# Mutating a minibinder against a phage ABA sandwich domain

The starting design was a 90-residue minibinder modelled against the phage ABA sandwich domain-containing protein of Rhizobium leguminosarum. All structures here were predicted, and every change in binding was computed from them rather than measured.

Target sequence: MTLSELIEALENATRPDREIDAQIWLLLTEGATRSTSHIVSATNAWPHFDIDETRDSSGRLITVPAYTASVDAAMDLAVAKVDDGATDIEVAYRSVDGNPHGRAEICGPTVFGMAKSKTPAMALVLATLKAIQAKLADAALRDQGTAPQEPRP

Starting design: MSSSYSSGMIFPPEARAAFVRNLVEVVREDTGVDSLAERKRLALDPGNEERYFDLLAADFKRHPPGLSKERVEEIVRSGMLAALEELRAQ

Computed backbone of the complex, before any changes:
């Protein structure tokens, strides 16, 4: 799944989603793999089923952080991926007319991302992915340009 | 808040239900306790986790033939985690 597709999926999400969490981890972890295994069973006790497996570069089955469900996990992600030493990260819970929302903003000299979503955790993840997307877009423009400068999206 | 981590294996709904059902059944077989609420409590007790993992893995290995011990343990570790998450949500 591409970064753009993942941002769109998260923008359309109405609740925390373990599949989105897995796709975030896959996108941002070098050497990570995803595969499907089919398990055959002979009895009513255990059905036949498929499992989707996420593994690190060593082939080890990993525990995927619950990014979309946990503000702590989302903050760890944002700090790890977008903090440049002078970055402000804000996350807020808002309740307007009984409709709770999350909002997040990431702002620094080299990084910017902002998002709203159904929950604070989802908003922070979305802001983080948008900040990464903007950073990658700026890097691509510098590679094509004649005079690289500090990017400002 | 919910757990900070989730398994790298994703099971379809019918498999998750089977892990829940069979976990609760191995607790009944091990303890003789018939109360569903008490069996859930016993399954969720961290002090029992290794014991019920061993019993569930032994049950799983008996049914899906041809899997190595390591593969069975990998699947059941993740499936038991999914089952415990489901039980906590009930």
């Amino acid at each position: 799944m591409t970064l753009s597709e993942l941002i769109e999926a998260l923008e359309n999400a109405t609740r925390p989603d373990r599949e989105i969490d897995a796709q975030i981890w896959l996108l941002l972890t070098e050497g990570a793999t995803r595969s499907t295994s089919h398990i055959v069973s002979a009895t009513n006790a255990w059905p036949h089923f498929d499992i989707d497996e996420t593994r690190d570069s060593s082939g080890r089955l990993i525990t995927v952080p619950a990014y979309t469900a946990s503000v702590d996990a989302a903050m760890d992600l944002a700090v790890a991926k977008v903090d440049d030493g002078a970055t402000d990260i804000e996350v807020a819970y808002r309740s307007v007319d009984g409709n709770p929302h999350g909002r997040a903003e990431i702002c620094g000299p080299t990084v910017f991302g902002m998002a709203k979503s159904k929950t604070p955790a989802m908003a922070l993840v979305l802001a983080t992915l948008k900040a990464i997307q903007a950073k990658l877009a700026d890097a691509a423009l510098r590679d094509q340009g004649t005079a690289p400068q500090e990017p400002r999206p | 808040m919910s757990s900070s981590y989730s398994s790298g294996m994703i099971f379809p709904p019918e498999a998750r239900a089977a892990f829940v059902r069979n976990l609760v059944e191995v607790v009944r077989e091990d303890t003789g306790v018939d109360s569903l609420a008490e069996r859930k409590r016993l399954a969720l007790d961290p002090g029992n986790e290794e014991r019920y993992f061993d019993l569930l893995a032994a049950d799983f290995k008996r049914h899906p033939p041809g899997l190595s011990k390591e593969r069975v343990e990998e699947i059941v570790r993740s499936g038991m985690l999914a089952a415990l998450e489901e039980l906590r949500a009930q």

The binder's N-terminal loop ran along a target strand, making backbone hydrogen bonds through Gly8 and Ile10. Its first and third helices gathered around the target's Trp46 and Phe49, while its fourth helix met the target's Ile39 and Ile51 and formed salt bridges with Glu53 and Arg55. Each new design was made from, and compared with, the best one so far, called the parent.

## The target's Trp46 to Asp52 stretch

P12K, in the binder's N-terminal loop, weakened the modelled interaction. Pro12 had rested against the target's Phe49, whereas lysine formed a salt bridge with its Asp52. Other contacts shifted both ways, the losses including a backbone hydrogen bond from binder Gly8 to target Ile62. The new charge pair apparently did not repay these changes, and the parent stayed.

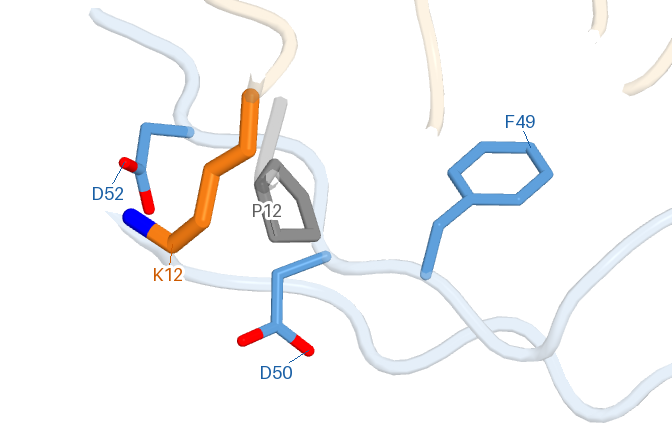
P12K beside target Phe49, Asp50 and Asp52, with the old side chain gray, the new one orange and target residues blue. In every panel, a dashed line is a polar contact in that particular model; the discussion ignores those that don't recur across predictions.

With F60V, in the third helix, predicted affinity fell sharply. Phe60 had lain against the target's Trp46 and Phe49. The mutant could not be placed reliably, so its contacts were unknown, but valine was probably too short to fill the space beside those rings.

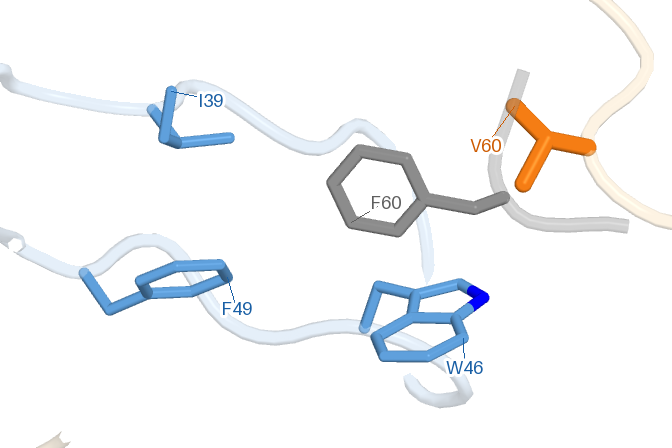
F60V laid onto the parent's pose, with target Ile39, Trp46 and Phe49.

I10D, in the N-terminal loop, improved the modelled interface. Aspartate kept isoleucine's backbone hydrogen bond to target Asp52 and added salt bridges to target Arg18 and Arg34. Matching this positive patch seemed to outweigh the loss of binder Gly8's backbone hydrogen bonds and of the contact between binder Tyr5 and target Thr63. This design became the parent.

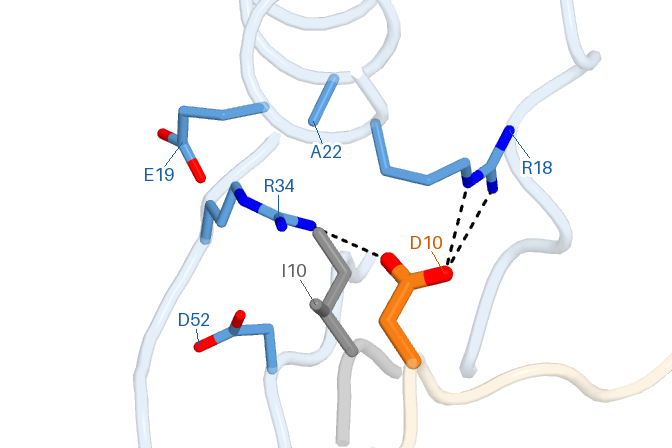
I10D with target Arg18, Glu19, Ala22, Arg34 and Asp52.

A15V, in the first helix, left the design far less likely to bind, by the model. Both alanine and valine touched the target's Phe49, and binder Gly8 even regained a backbone hydrogen bond to target Ile62, so the contacts did not explain the drop. A branched side chain may have crowded a spot suited to a methyl group.

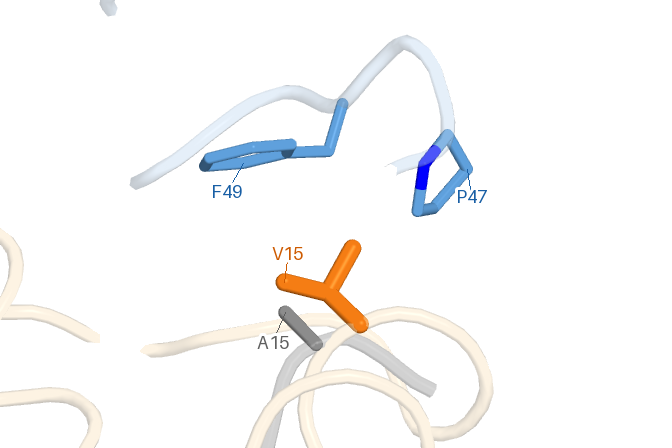
A15V with target Pro47 and Phe49.

The charge reversal E14K, in the same helix, left predicted affinity about level. Glu14 had only grazed the target's Pro47, while lysine lay against Pro47 and Phe49 and hydrogen-bonded to the backbone of target His48. The extra contacts brought no clear benefit, and the mutation was not kept.

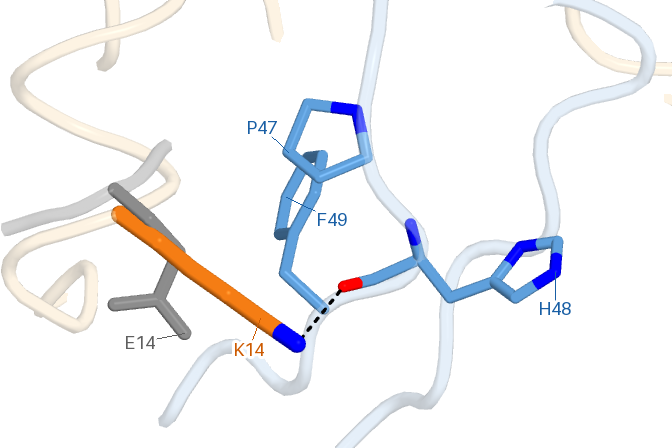
E14K with target Pro47, His48 and Phe49.

## The binder's loops and fourth helix

G8A, in the N-terminal loop, strengthened the modelled interaction. Glycine had made only glancing contact with the target loop from Leu61 to Thr63, whereas alanine settled against Leu61 and Thr63. Its methyl group probably filled a small gap, and may also have made the binder's loop less floppy. The mutation was carried forward.

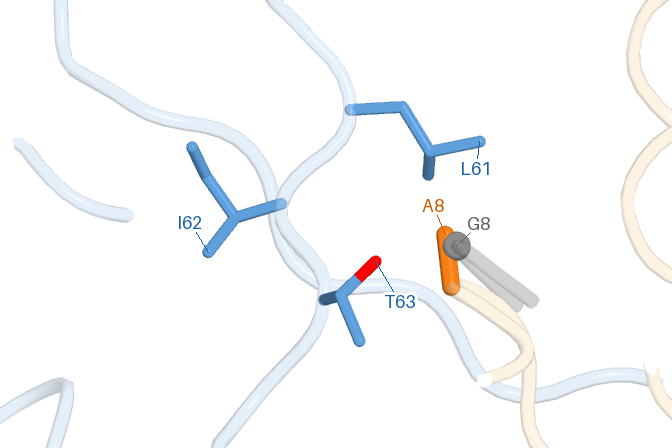
G8A with target Leu61, Ile62 and Thr63.

A design with L87I, late in the fourth helix, performed much like the parent in silico. Neither side chain made lasting contact with the target, and leucine stayed.

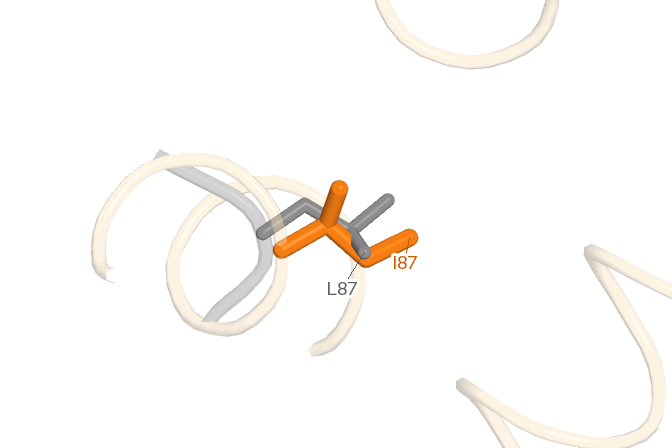
L87I, with no target residue near enough to draw.

The loop mutations S6L, M9I and P64H, made together, raised predicted affinity. Where Ser6 had brushed the target's Thr63, leucine lay across Thr63, Pro65 and Ala66. Ile9 kept methionine's contacts with target Ile51 and Leu61 but not Glu53. Pro64 had had no settled partner, while histidine reached the target's Ser41 and Trp46.

Nearby, binder His63 gained a backbone hydrogen bond with target Ala42 and contact with Ala45, and binder Pro65 also met Ala42. Binder Asp10 stopped packing against target Arg18 but kept the salt bridge. Broader coverage of the target's loops plausibly helped, though no single mutation could be credited. All three passed into the new parent.

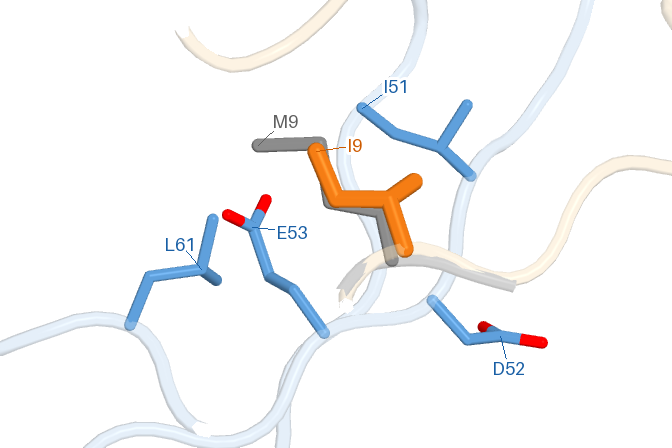
M9I with target Ile51, Asp52, Glu53 and Leu61.

## The target's Pro47, Phe49 and arginine patch

E14L made no appreciable difference to the modelled interface and was dropped. Leucine leaned on the target's Pro47, as glutamate did in this parent. With acidic, basic and nonpolar residues faring alike, binder position 14 appeared tolerant.

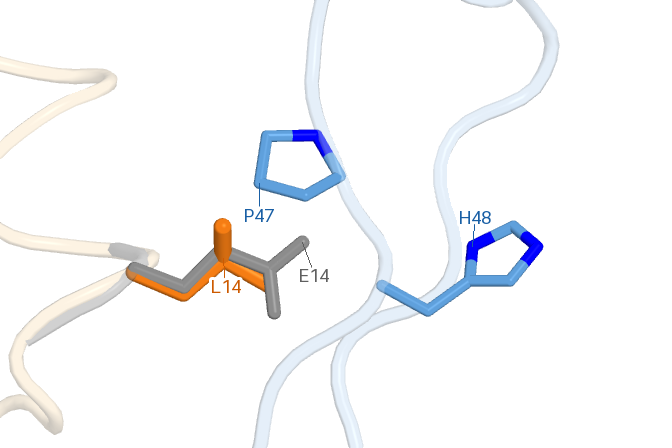
E14L with target Pro47 and His48.

The D10S design underperformed the parent in silico. Serine preserved the backbone hydrogen bond to target Asp52 but gave up the salt bridges to Arg18 and Arg34, and binder Leu6 lost contact with target Thr63 and Pro65. This suggested that being small and polar was not enough here without the negative charge.

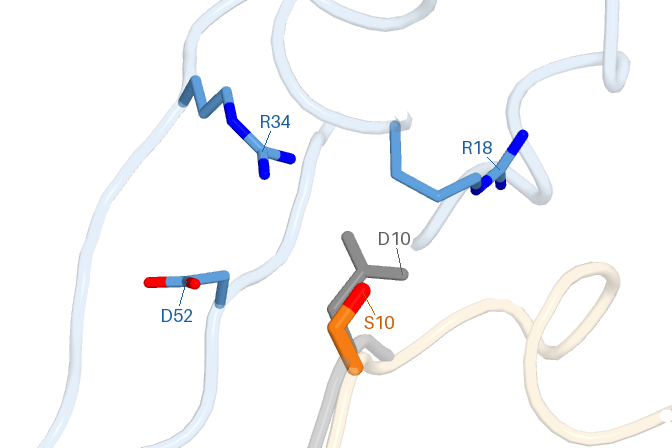
D10S with target Arg18, Arg34 and Asp52.

P12K, tried again on the current parent, left the modelled interaction essentially unchanged. Pro12 now only skimmed the target's Phe49 and Asp50, and lysine found no stable partner. Proline was retained, but it may have had less contact to lose than in the starting design, which would explain why the same mutation had been costly there.

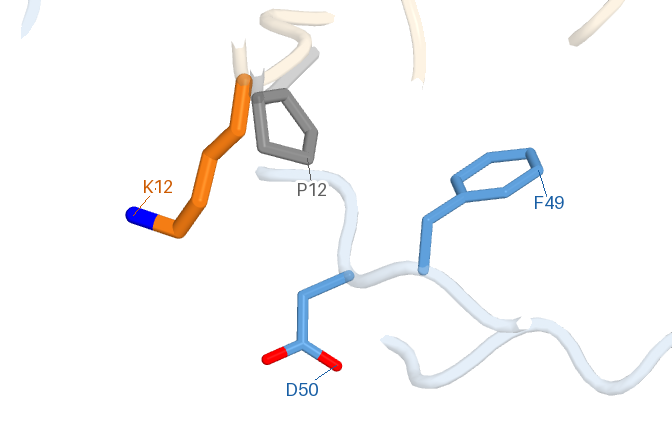
P12K with target Phe49 and Asp50.

## The binder's helices, near Trp46 and beyond

With N22M, in the first helix, the design was about as likely to bind as the parent, by the model. Methionine lost asparagine's hydrogen bond to the backbone of target Ala45 but still touched Trp46. Nonpolar packing may have compensated, or the bond may have been worth little. Asn22 stayed.

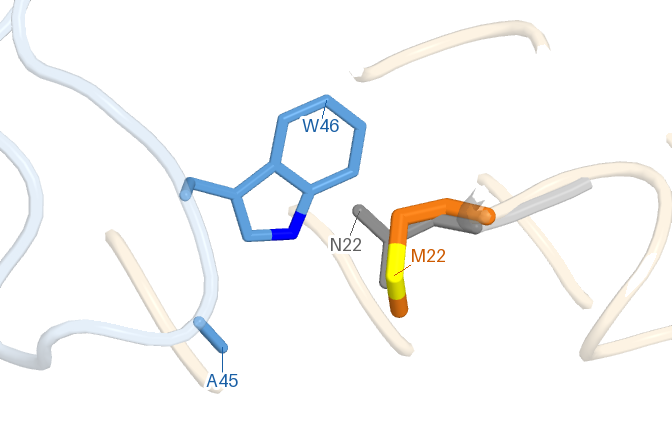
N22M with target Ala45 and Trp46.

Predicted affinity held steady after D54R, in the third helix. Neither aspartate nor arginine engaged the target consistently, and the mutation was not adopted.

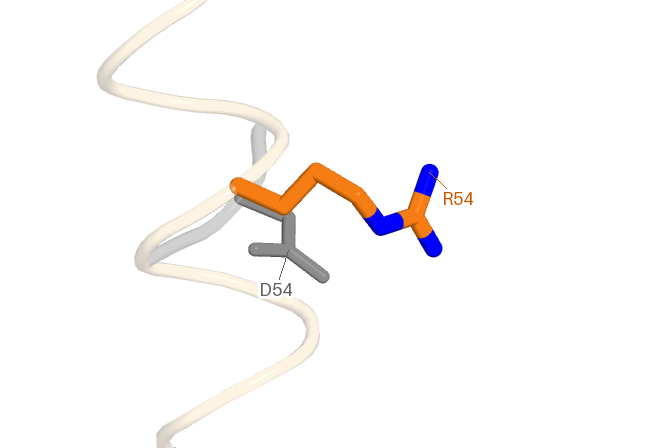
D54R, with no target residue within drawing range.

E70A, in the fourth helix, roughly matched the parent in silico and did not replace it. Glutamate had no persistent target contact to lose, and alanine added none.

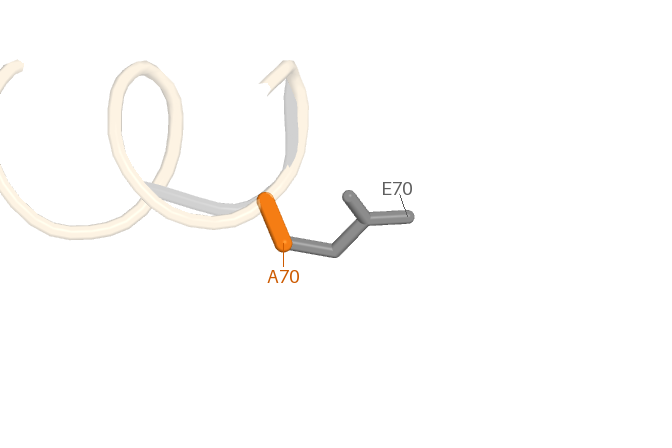
E70A, with no target residue close enough to show.

F19Y, in the first helix, left the modelled interface about as good as before. Either ring sat against the target's Trp46, although with tyrosine the contact between binder Ile75 and target Ile39 lapsed. The hydroxyl seemed tolerated without being useful, and Phe19 remained.

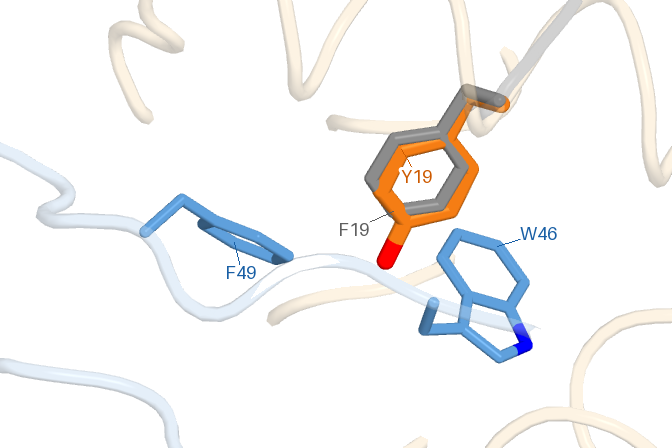
F19Y with target Trp46 and Phe49.

With F60I, the modelled interface deteriorated severely. Isoleucine still reached the target's Trp46 but no longer Phe49. Binder Leu56 also came away from Trp46, and binder Ile75 from target Ile39. Together with F60V, this implied that hydrophobicity alone was insufficient, and that the site favored the reach and flat face of an aromatic ring.

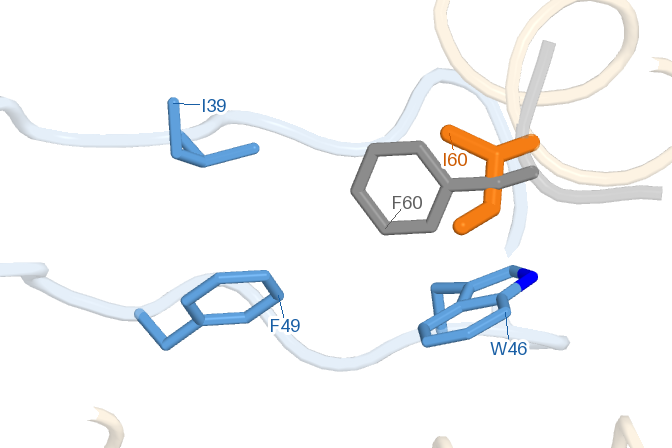
F60I with target Ile39, Trp46 and Phe49.

## Along the binder's N-terminal loop

A8Q lowered predicted affinity. Glutamine kept alanine's contacts with target Leu61 and Thr63, added Ile62 and hydrogen-bonded to the Leu61 backbone, but binder Leu6 lost its contact with target Pro65. Since alanine had outperformed both glycine and glutamine, the site seemed to suit a small side chain that left neighboring packing undisturbed.

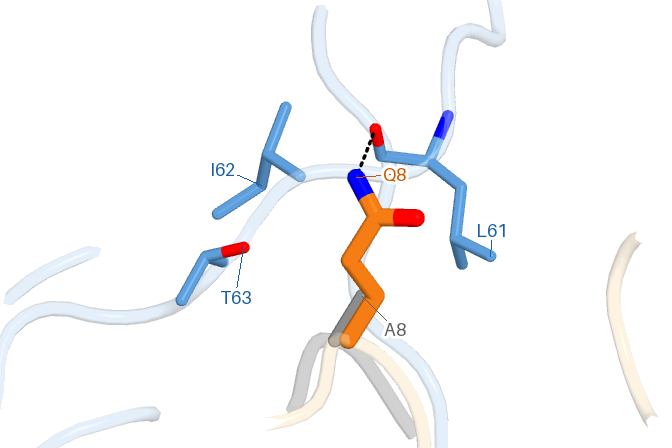
A8Q with target Leu61, Ile62 and Thr63.

The modelled interaction got weaker with D10F. The ring lay against target Arg18, Ala22 and Arg34, and the backbone hydrogen bond to Asp52 survived, but the salt bridges were gone. Binder Tyr5 picked up contacts with target Arg18, Ala66 and Ala69, while binder Leu6 left target Pro65. Added packing apparently could not replace charge pairing, consistent with isoleucine and serine also trailing aspartate.

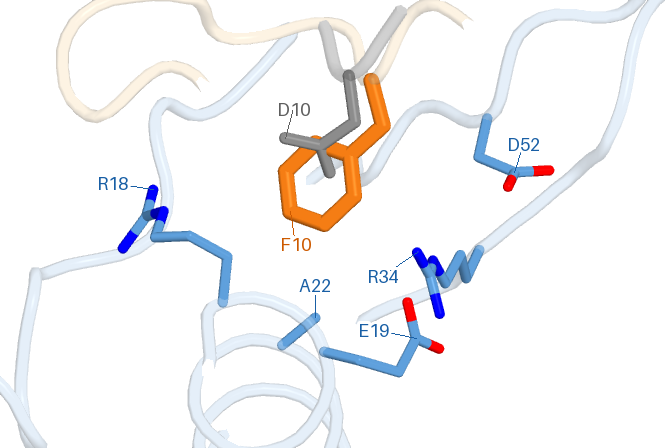
D10F with target Arg18, Glu19, Ala22, Arg34 and Asp52.

## The interface as a whole

The best design carried S6L, G8A, M9I, I10D and P64H. It far outperformed the starting design in silico, and its interface was predicted with confidence.

Final design: MSSSYLSAIDFPPEARAAFVRNLVEVVREDTGVDSLAERKRLALDPGNEERYFDLLAADFKRHHPGLSKERVEEIVRSGMLAALEELRAQ

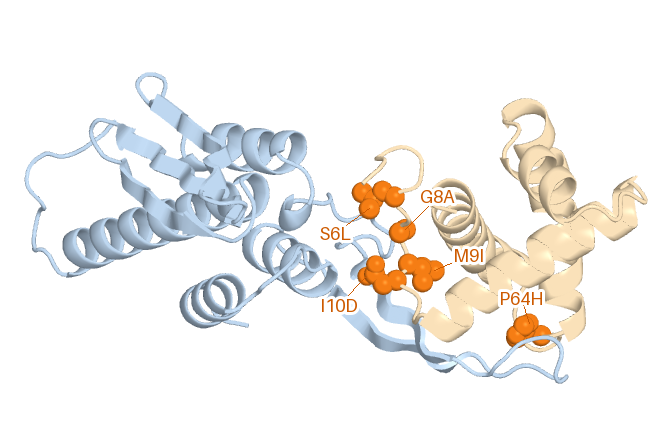
The final complex, with the target pale blue, the binder pale orange and side chains that differ from the start as orange spheres.

The predictions favored a binder that enclosed the target's Trp46 and Phe49, with phenylalanine at position 60 touching both and a small alanine at position 15 beside Phe49. In the N-terminal loop, they preferred aspartate at 10, facing the target's Arg18 and Arg34, and alanine at 8, against its Leu61 and Thr63. The binder's nonpolar Leu6 and Ile9 and the ring of His64 were favored as a set. The mutations tried at binder positions 14, 19, 22, 54, 70 and 87 mattered little.

By the model, the main things to avoid were valine or isoleucine at binder position 60 and valine at 15, followed by an uncharged residue at 10 or a long one at 8. Lysine at 12 was neutral at best.